The starting design was a 94-residue minibinder modelled against argininosuccinate lyase from Tsuneonella, of which the sequence here may be a single domain.

Target sequence: MRAKLACAPLALALITTPAMAEDWDFVLTNDTGKTVTQVELTPTGQAKWAAQRTEEGVPSEVKNGNDWTVHFDKAEGTCDYDVRLTFADKSTAVWTGLNVCDNAFAEFSYRNGNPVIVVDDD

Starting design: VEIPKRPRLTAEERVALALRAIAALARLEAAGGTDPALRAEWERLKRDAVREGRMEQAYQTNQRQREEQAGGGGSSLSAAEKLFFFLFEFLKNV

The two are predicted to dock like this:
């Protein structure tokens, strides 16, 4: 029996805890004037873009004026996200400052050419 | 970055919205289903009610996740919330 085995990186892995990720949702309303084909998220201040989950029943596109439930793996304890949209014309744009812990809704639009999010009052 | 906020509806307000959408559908059908103004009103109210339903489902998903992480039990829905989700499922499918 060796002390090095007892202090091995197994304690680091916690053996059973997979990713520290939470099943999380918010509703995206597309008011951008373009058709959205992909939604990516990163914690604010990190360039760790990850796509929303593409499970069965996720629509392939969200036309302007329509809604989409974004389902993603949220990092535990992380609430502030940036959202990158990819449009049918292959362009992208980034919206910042979404608190996914306090809001289950985000309307994505532009004001004077600037990205604007409207969220629910919590 | 400035993030404007909009008020979240109460359960009773969501029920009222869903019922208005259903009434708009009924008026459209009573007029033969082709009146452009009634169709536009129906489509707007349906979209708004379905959006509210999707938002409330997302709140429930996220709340369930928070309660599981804290080791808590599930919560129950009020009568108004249950009625709303019934109407939401109907509206989603028409």
């Amino acid at each position: 029996m060796r002390a090095k085995l007892a202090c091995a990186p197994l304690a680091l892995a916690l053996i059973t805890t997979p990713a520290m990720a939470e099943d999380w949702d918010f509703v995206l309303t597309n008011d951008t004037g373009k058709t959205v084909t992909q939604v990516e998220l990163t914690p604010t201040g990190q360039a760790k873009w990850a796509a929303q989950r593409t499970e069965e029943g996720v629509p392939s596109e969200v036309k302007n004026g329509n809604d989409w439930t974004v389902h993603f793996d949220k990092a535990e304890g992380t609430c502030d996200y940036d959202v990158r949209l990819t449009f049918a014309d292959k362009s992208t744009a980034v919206w910042t400052g979404l608190n996914v812990c306090d809001n289950a809704f985000a309307e994505f639009s532009y004001r004077n050419g600037n990205p604007v999010i409207v969220v629910d009052d919590d | 970055v400035e993030i404007p906020k909009r008020p979240r509806l109460t359960a009773e307000e969501r029920v009222a919205l869903a019922l208005r959408a259903i009434a708009a559908l009924a008026r459209l059908e009573a007029a033969g289903g082709t009146d452009p103004a009634l169709r536009a009103e129906w489509e707007r109210l349906k979209r708004d009610a379905v959006r509210e339903g999707r938002m409330e489902q997302a709140y429930q998903t996220n709340q369930r996740q928070r309660e599981e992480q804290a080791g808590g039990g599930g919560s129950s829905l009020s009568a108004a919330e249950k009625l709303f989700f019934f109407l939401f499922e109907f509206l989603k499918n028409v």

All structures were computed, and the effect of each mutation was inferred from those predictions rather than measured.

The binder lay against a surface made largely of strands and rich in acidic residues. A loop near its N-terminus, from Ile3 to Arg6, ran alongside the target's C-terminal stretch and formed backbone hydrogen bonds with it. The binder's second helix, between Arg51 and Arg66, reached from the target's Asp67, across Val27 and Phe105, to Asp25 and Trp24. This design served as the first reference, and a mutant replaced the reference only if it was predicted to bind better.

Arg51Ala, when placed in the reference, shifted predicted binding unfavorably. The arginine, on the second helix, had formed a salt bridge with target Asp67 and rested against target Phe105, whereas alanine only grazed the aspartate. The binder's Arg54 took up a salt bridge to Asp67, but this apparently did not make up the loss, and Ile3 and Arg6 in the binder's loop also gave up some packing.

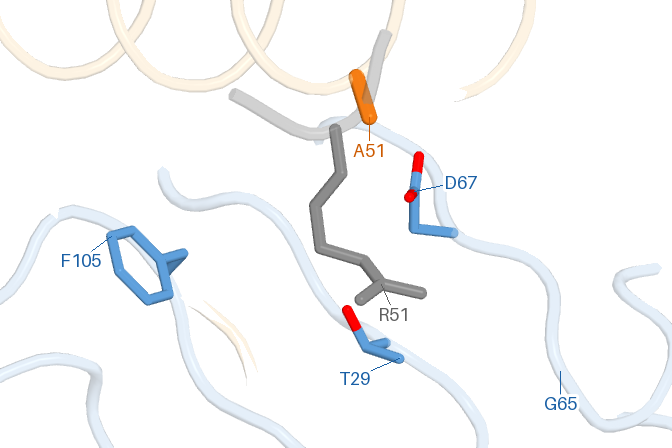
Arg51Ala is shown near target Asp67 and Phe105, with the old side chain in gray, the new one in orange and the target's residues in blue. Dashes in these pictures mark polar contacts in a single prediction; the text counts only contacts that most of the models share.

The Asn62Gln form of the binder was predicted to grip the target far less tightly. From the same helix, asparagine had lain against target Trp24 and hydrogen-bonded to the backbone of target Asp25. The mutant could not be placed on the target with confidence. Glutamine carries the same amide one methylene further out, which suggested that this bond depended on exact reach.

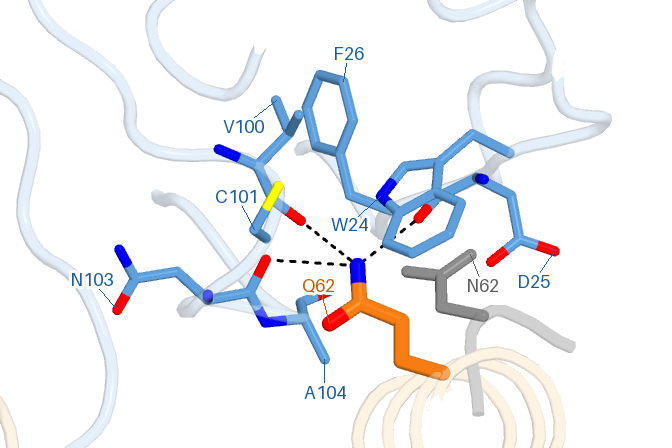
Asn62Gln is shown with target Trp24, Asp25 and Phe26.

Taken alone, Met55Glu was predicted to bind less tightly than the reference. This helix position covered a hydrophobic patch formed by the target's Val27 and Phe105. Glutamate still touched both, but holding a carboxylate against nonpolar groups was probably costly. The binder's Tyr59 also lost its hydrogen bond to target Asp120, and its Arg6 lost contact with target Val118.

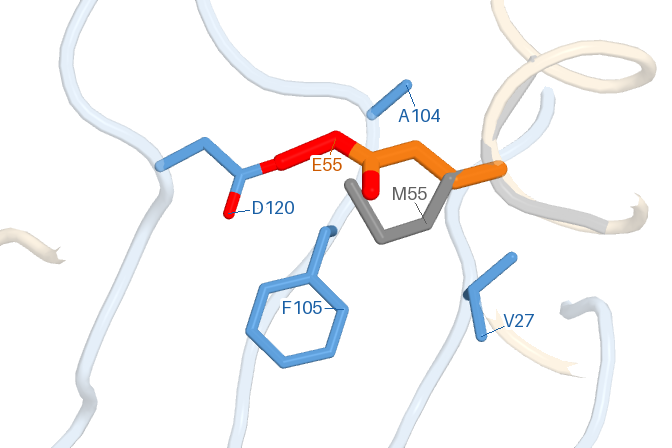
Met55Glu is shown with target Val27, Phe105 and Asp120.

For Arg6Gln, the computed result was a large loss of binding relative to the reference. Arg6 had done several jobs in the binder's loop: it packed against the target's Phe105 and Val118, paired its backbone with Val119 and Asp121, and formed a salt bridge with Asp120. The mutant had no reliable binding mode, plausibly because the shorter, neutral glutamine could not supply that salt bridge.

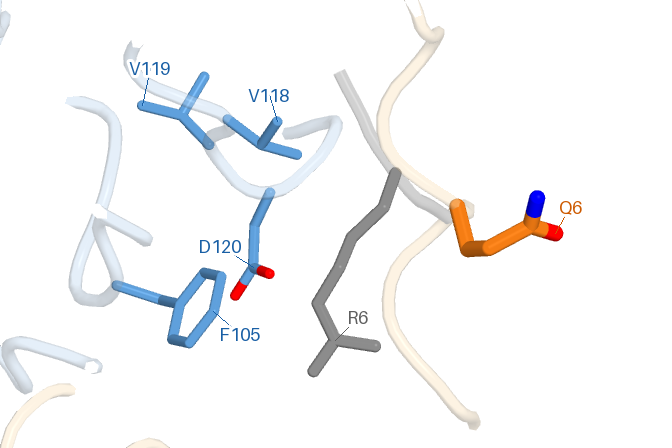
Arg6Gln is laid onto the reference pose beside target Phe105, Val118 and Asp120.

Arg6Pro was expected to bind much more weakly than the reference. No dependable pose emerged, so there were no new contacts to inspect. Proline lacks both the positive charge and the backbone NH, and it restricts the shape of the chain, so it probably suited neither the salt bridge nor the backbone pairing.

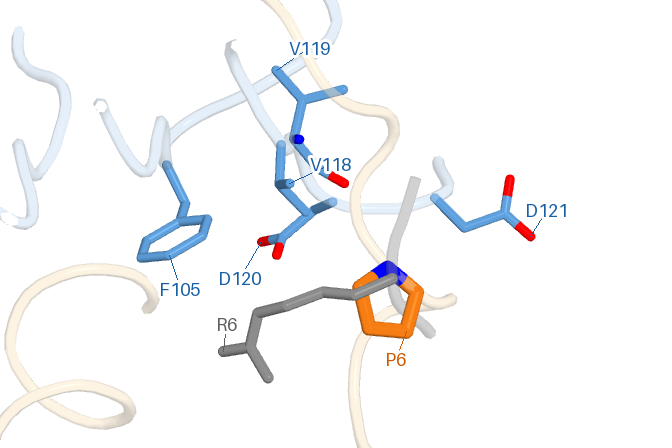
Arg6Pro is laid onto the reference pose beside target Val119, Asp120 and Asp121.

Placing Arg6Phe in the reference shifted predicted binding sharply for the worse. A phenyl ring might in principle have packed against target Phe105, as arginine had, yet the binder's position became uncertain. Hydrophobic bulk was apparently no substitute for a flexible side chain ending in a positive charge.

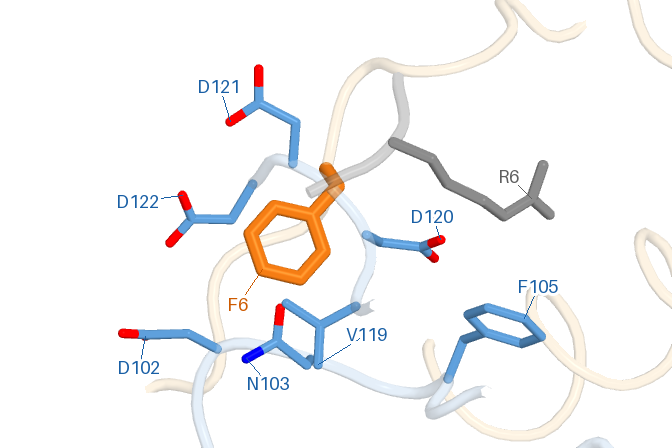
Arg6Phe is overlaid on the reference pose near target Phe105 and Asp120.

The Gln65Glu form was modelled as gripping the target about as tightly as the reference. Glutamine, on the second helix, had touched the target's Glu22 and Trp24 and hydrogen-bonded to the backbone of its Asp23. Glutamate kept the packing, lost the bond and brought a like charge close to Glu22. Neither change seemed to cost much, but without a gain the mutation was not kept.

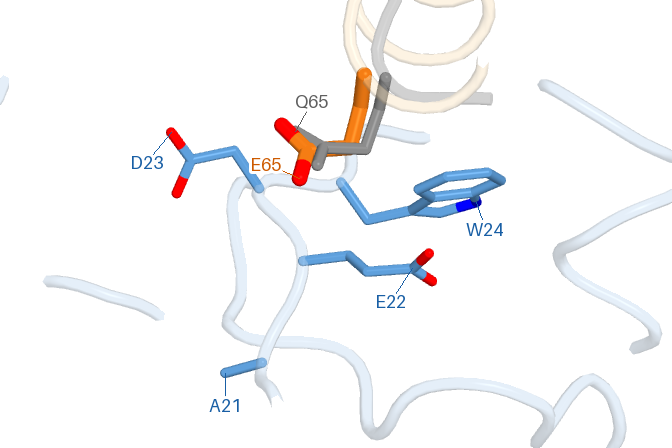
Gln65Glu is shown with target Glu22, Asp23 and Trp24.

On its own, Arg6Tyr was predicted to bind far less tightly than the reference. Tyrosine offered a ring with a hydrogen-bonding hydroxyl, but it too gave no trustworthy complex. Every replacement for Arg6 had removed the charge that paired with target Asp120, making that loss the simplest shared explanation, although arginine's shape may also have mattered.

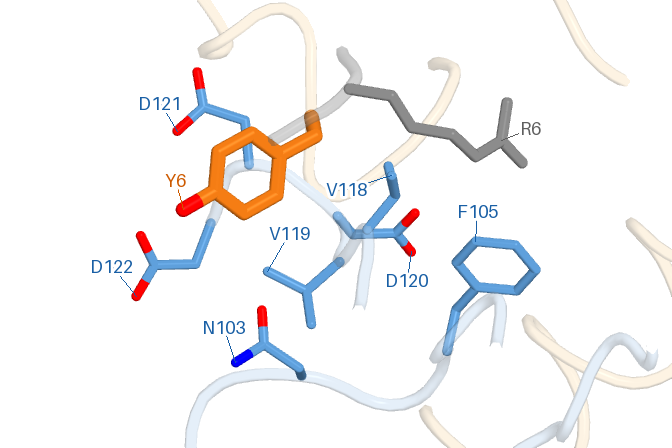
Arg6Tyr is overlaid on the reference pose near target Phe105, Val118 and Asp120.

When binding was computed for Gln65Arg, the result was a large loss. A positive charge near the target's Glu22 and Asp23 looked attractive on paper, yet the mutant found no convincing placement. The contacts did not explain this. Since the similarly sized glutamate had been tolerated, arginine's greater length was one possible cause.

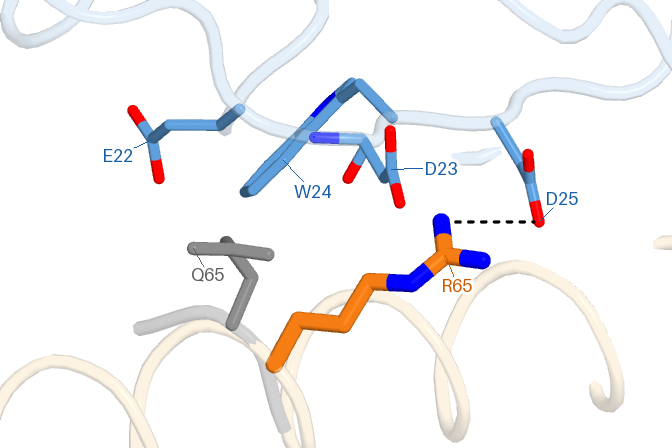
Gln65Arg is shown with target Glu22, Asp23, Trp24 and Asp25.

Compared with the reference, Met55Tyr was expected to bind more weakly. Tyrosine kept contact with target Phe105 but traded target Val27 for Ala104. In the binder's loop, Pro4 lost its backbone hydrogen bond to target Val119, and Ile3 and Lys5 lost packing. The ring may have been too large for the patch, nudging the binder out of position.

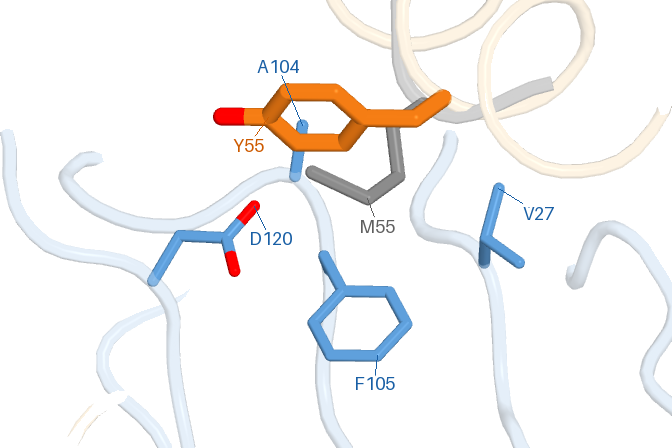
Met55Tyr is shown with target Val27, Ala104 and Phe105.

Lys5Val, introduced into the reference, left predicted binding about where it was. This loop lysine had leaned on the target's Val119 and Asp121, while valine reached only Asp121, and the binder's Ile3 and Arg6 shed a little packing. Lysine had made no salt bridge, which may be why its charge was dispensable. The reference stayed unchanged.

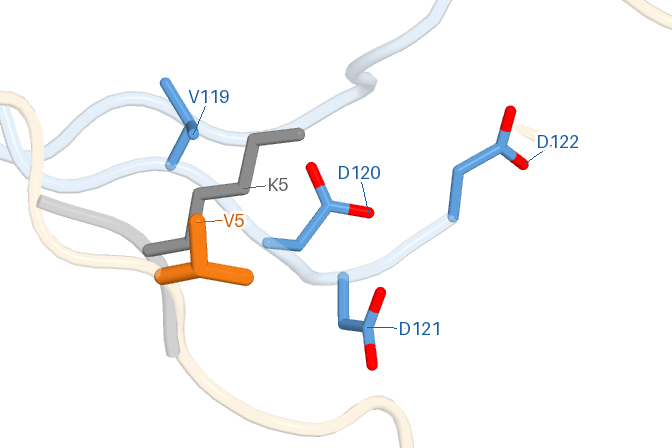
Lys5Val is shown with target Val119, Asp120 and Asp121.

The Arg51His form was predicted to hold the target less tightly. Histidine still touched target Phe105, but it offered target Asp67 a hydrogen bond in place of a salt bridge, and the contacts of the binder's Ile3 were rearranged. Together with the alanine mutant, this suggested that the position needed a long, positively charged side chain.

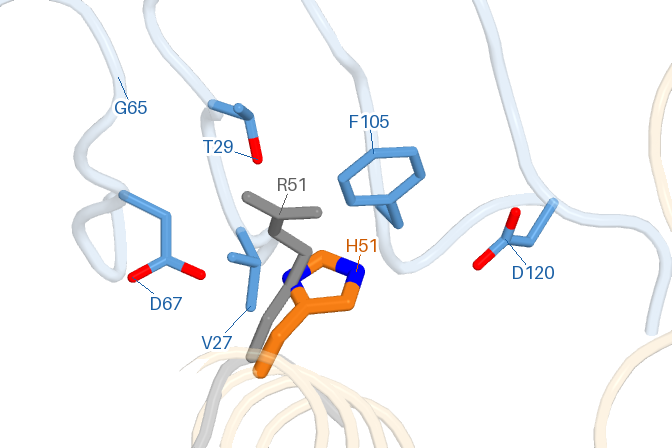
Arg51His is shown with target Thr29, Asp67 and Phe105.

By itself, Ala58Lys was predicted to bind far less tightly than the reference. Alanine had sat on the helix directly against target Asp25, and with lysine there the complex could not be modelled confidently. Although the charges were complementary, there was probably too little room for a long side chain where the helix approached the strand.

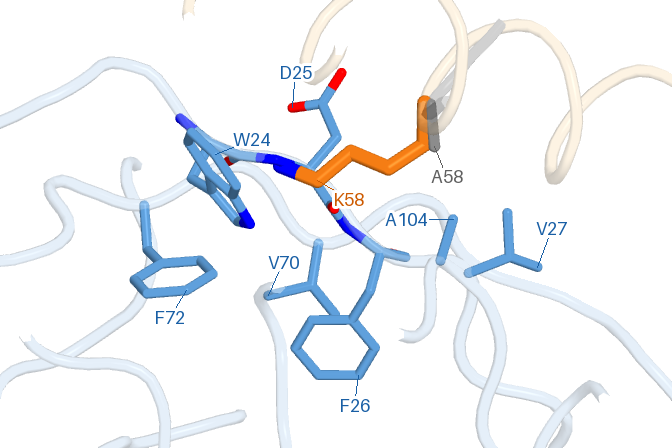
Ala58Lys is laid onto the reference pose beside target Asp25, Phe26 and Val27.

For Met55Leu, modelled binding showed a loss relative to the reference. Leucine touched the target's Val27 and Phe105 just as methionine had, but the binder's Ile3, Lys5 and Arg6 each lost some packing. Being hydrophobic was evidently not enough, and the shape of this side chain may have influenced how the loop was seated.

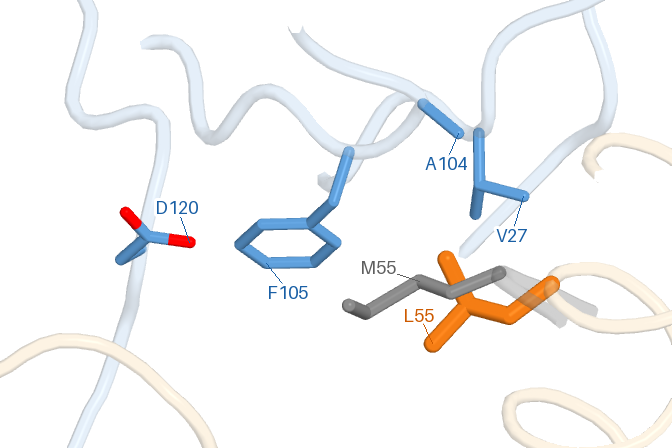
Met55Leu is shown with target Val27 and Phe105.

Lys5Trp was expected to bind the target much more weakly than the reference. Where lysine had rested on the target's Val119 and Asp121, tryptophan yielded no credible arrangement. Valine had been tolerated here, so the likelier problem was bulk, with the indole perhaps disturbing the backbone pairing on either side.

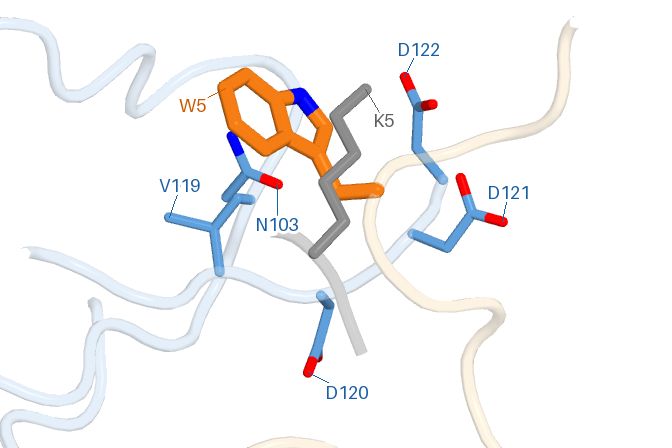
Lys5Trp is overlaid on the reference pose near target Val119, Asp120 and Asp121.

Thr61His, when placed in the reference, shifted predicted binding favorably. From the second helix, threonine had touched and hydrogen-bonded to target Asp25 alone. Histidine spread across the target's Asp23, Trp24 and Asp25 and hydrogen-bonded to the backbone of Asp23. The binder's Gln65 moved its packing from target Glu22 to Asp23, and its Arg54 left target Val27. The ring's broader coverage of the strand probably accounted for the gain, and this mutant became the reference.

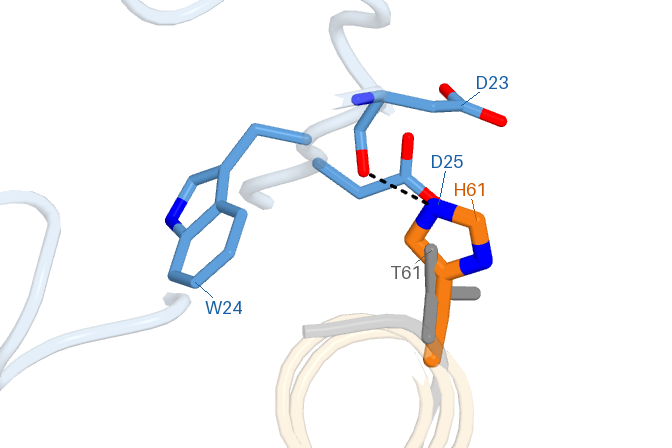
Thr61His is shown with target Asp23, Trp24 and Asp25.

The Ile3His form of this new reference was predicted to grip the target more tightly. Isoleucine, in the binder's loop, had been touching the target's Gly97 and Val119. Histidine touched both, reached target Ile117 and added a hydrogen bond to the backbone of Gly97, which a hydrocarbon side chain cannot make. That seemed to outweigh a lost contact between binder Pro4 and target Val118, and Ile3His was carried forward with Thr61His.

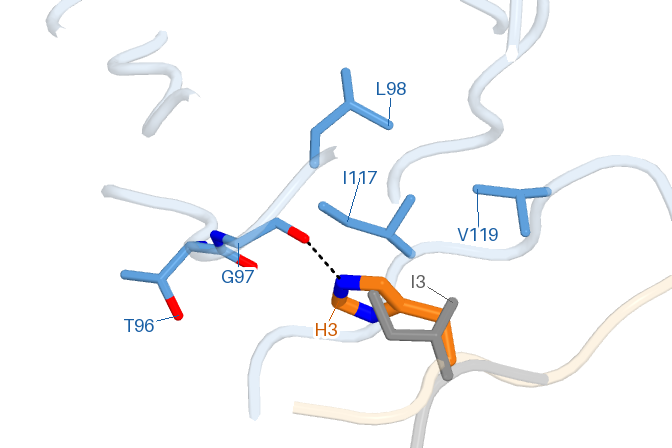
Ile3His is shown with target Gly97, Ile117 and Val119.

As a single further change, Arg66Lys was predicted to bind about as tightly as the reference. At this helix position, lysine preserved the packing against target Trp24 but dropped arginine's hydrogen bond to the backbone of target Cys101. That bond therefore appeared to contribute little. The reference retained arginine.

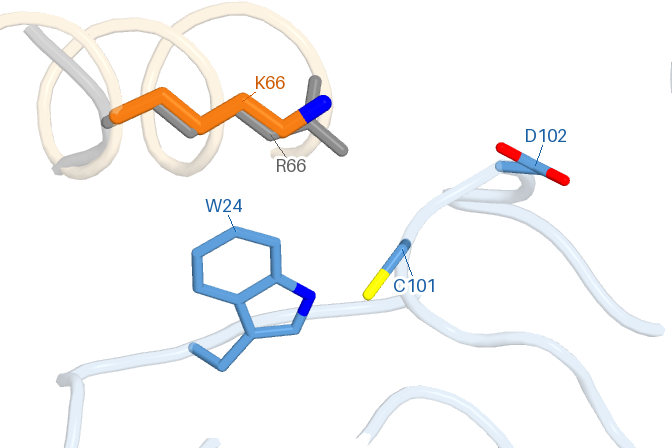
Arg66Lys is shown with target Trp24, Cys101 and Asp102.

When binding was computed for Met55Val, the result was a gain over the reference. Valine covered the same target residues as methionine, Val27 and Phe105. Elsewhere, binder Arg6 gained packing against target Asp120 and binder His3 lost its packing against target Gly97, so the contacts offered little explanation. A compact nonpolar side chain may have let the helix settle better than glutamate, tyrosine or leucine had, although those were tried before the two histidines were present. The mutation was kept.

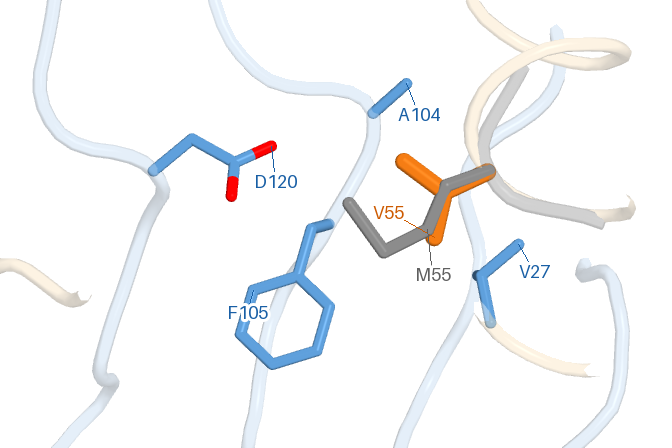
Met55Val is shown with target Val27, Phe105 and Asp120.

The best design in the series was thus Ile3His+Met55Val+Thr61His. It was predicted to bind far better than the starting design, and its interface was modelled with confidence.

Final design: VEHPKRPRLTAEERVALALRAIAALARLEAAGGTDPALRAEWERLKRDAVREGRVEQAYQHNQRQREEQAGGGGSSLSAAEKLFFFLFEFLKNV

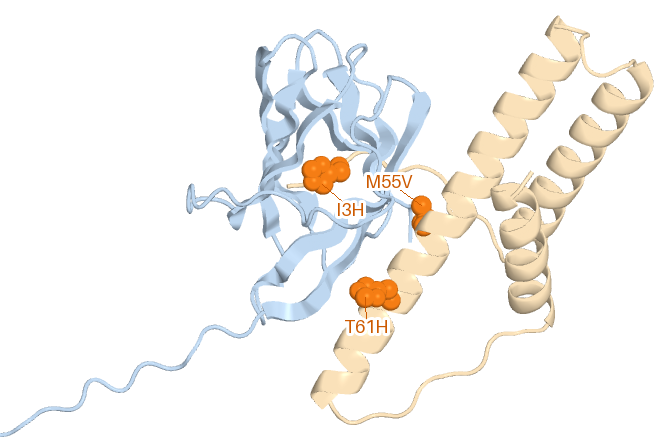
The whole final complex is shown with the target in pale blue, the binder in pale orange and the side chains of Ile3His+Met55Val+Thr61His as orange spheres.

Overall, the predictions favored a binder that held this target with both a loop and a helix. In the loop, they favored backbone pairing with the target's Val119 and Asp121, an arginine at position 6 to meet target Asp120, and a histidine at position 3 to bond to the backbone of target Gly97. On the helix, they favored arginine at 51 for target Asp67, a compact hydrophobic valine at 55 over target Val27 and Phe105, and a small residue at 58. Histidine at 61 and asparagine at 62 then supplied hydrogen bonds to the backbone of the target's Asp23 to Asp25 strand.

Binder positions 5, 65 and 66 were more forgiving, accepting valine, glutamate and lysine respectively. The predictions went against replacing the arginine at 6 or 51, lengthening the amide at 62, putting glutamate, tyrosine or leucine at 55, and placing tryptophan at 5. They also went against lysine at 58 and arginine at 65: acidic as this surface was, a positive charge seemed to help only where the side chain carrying it could fit.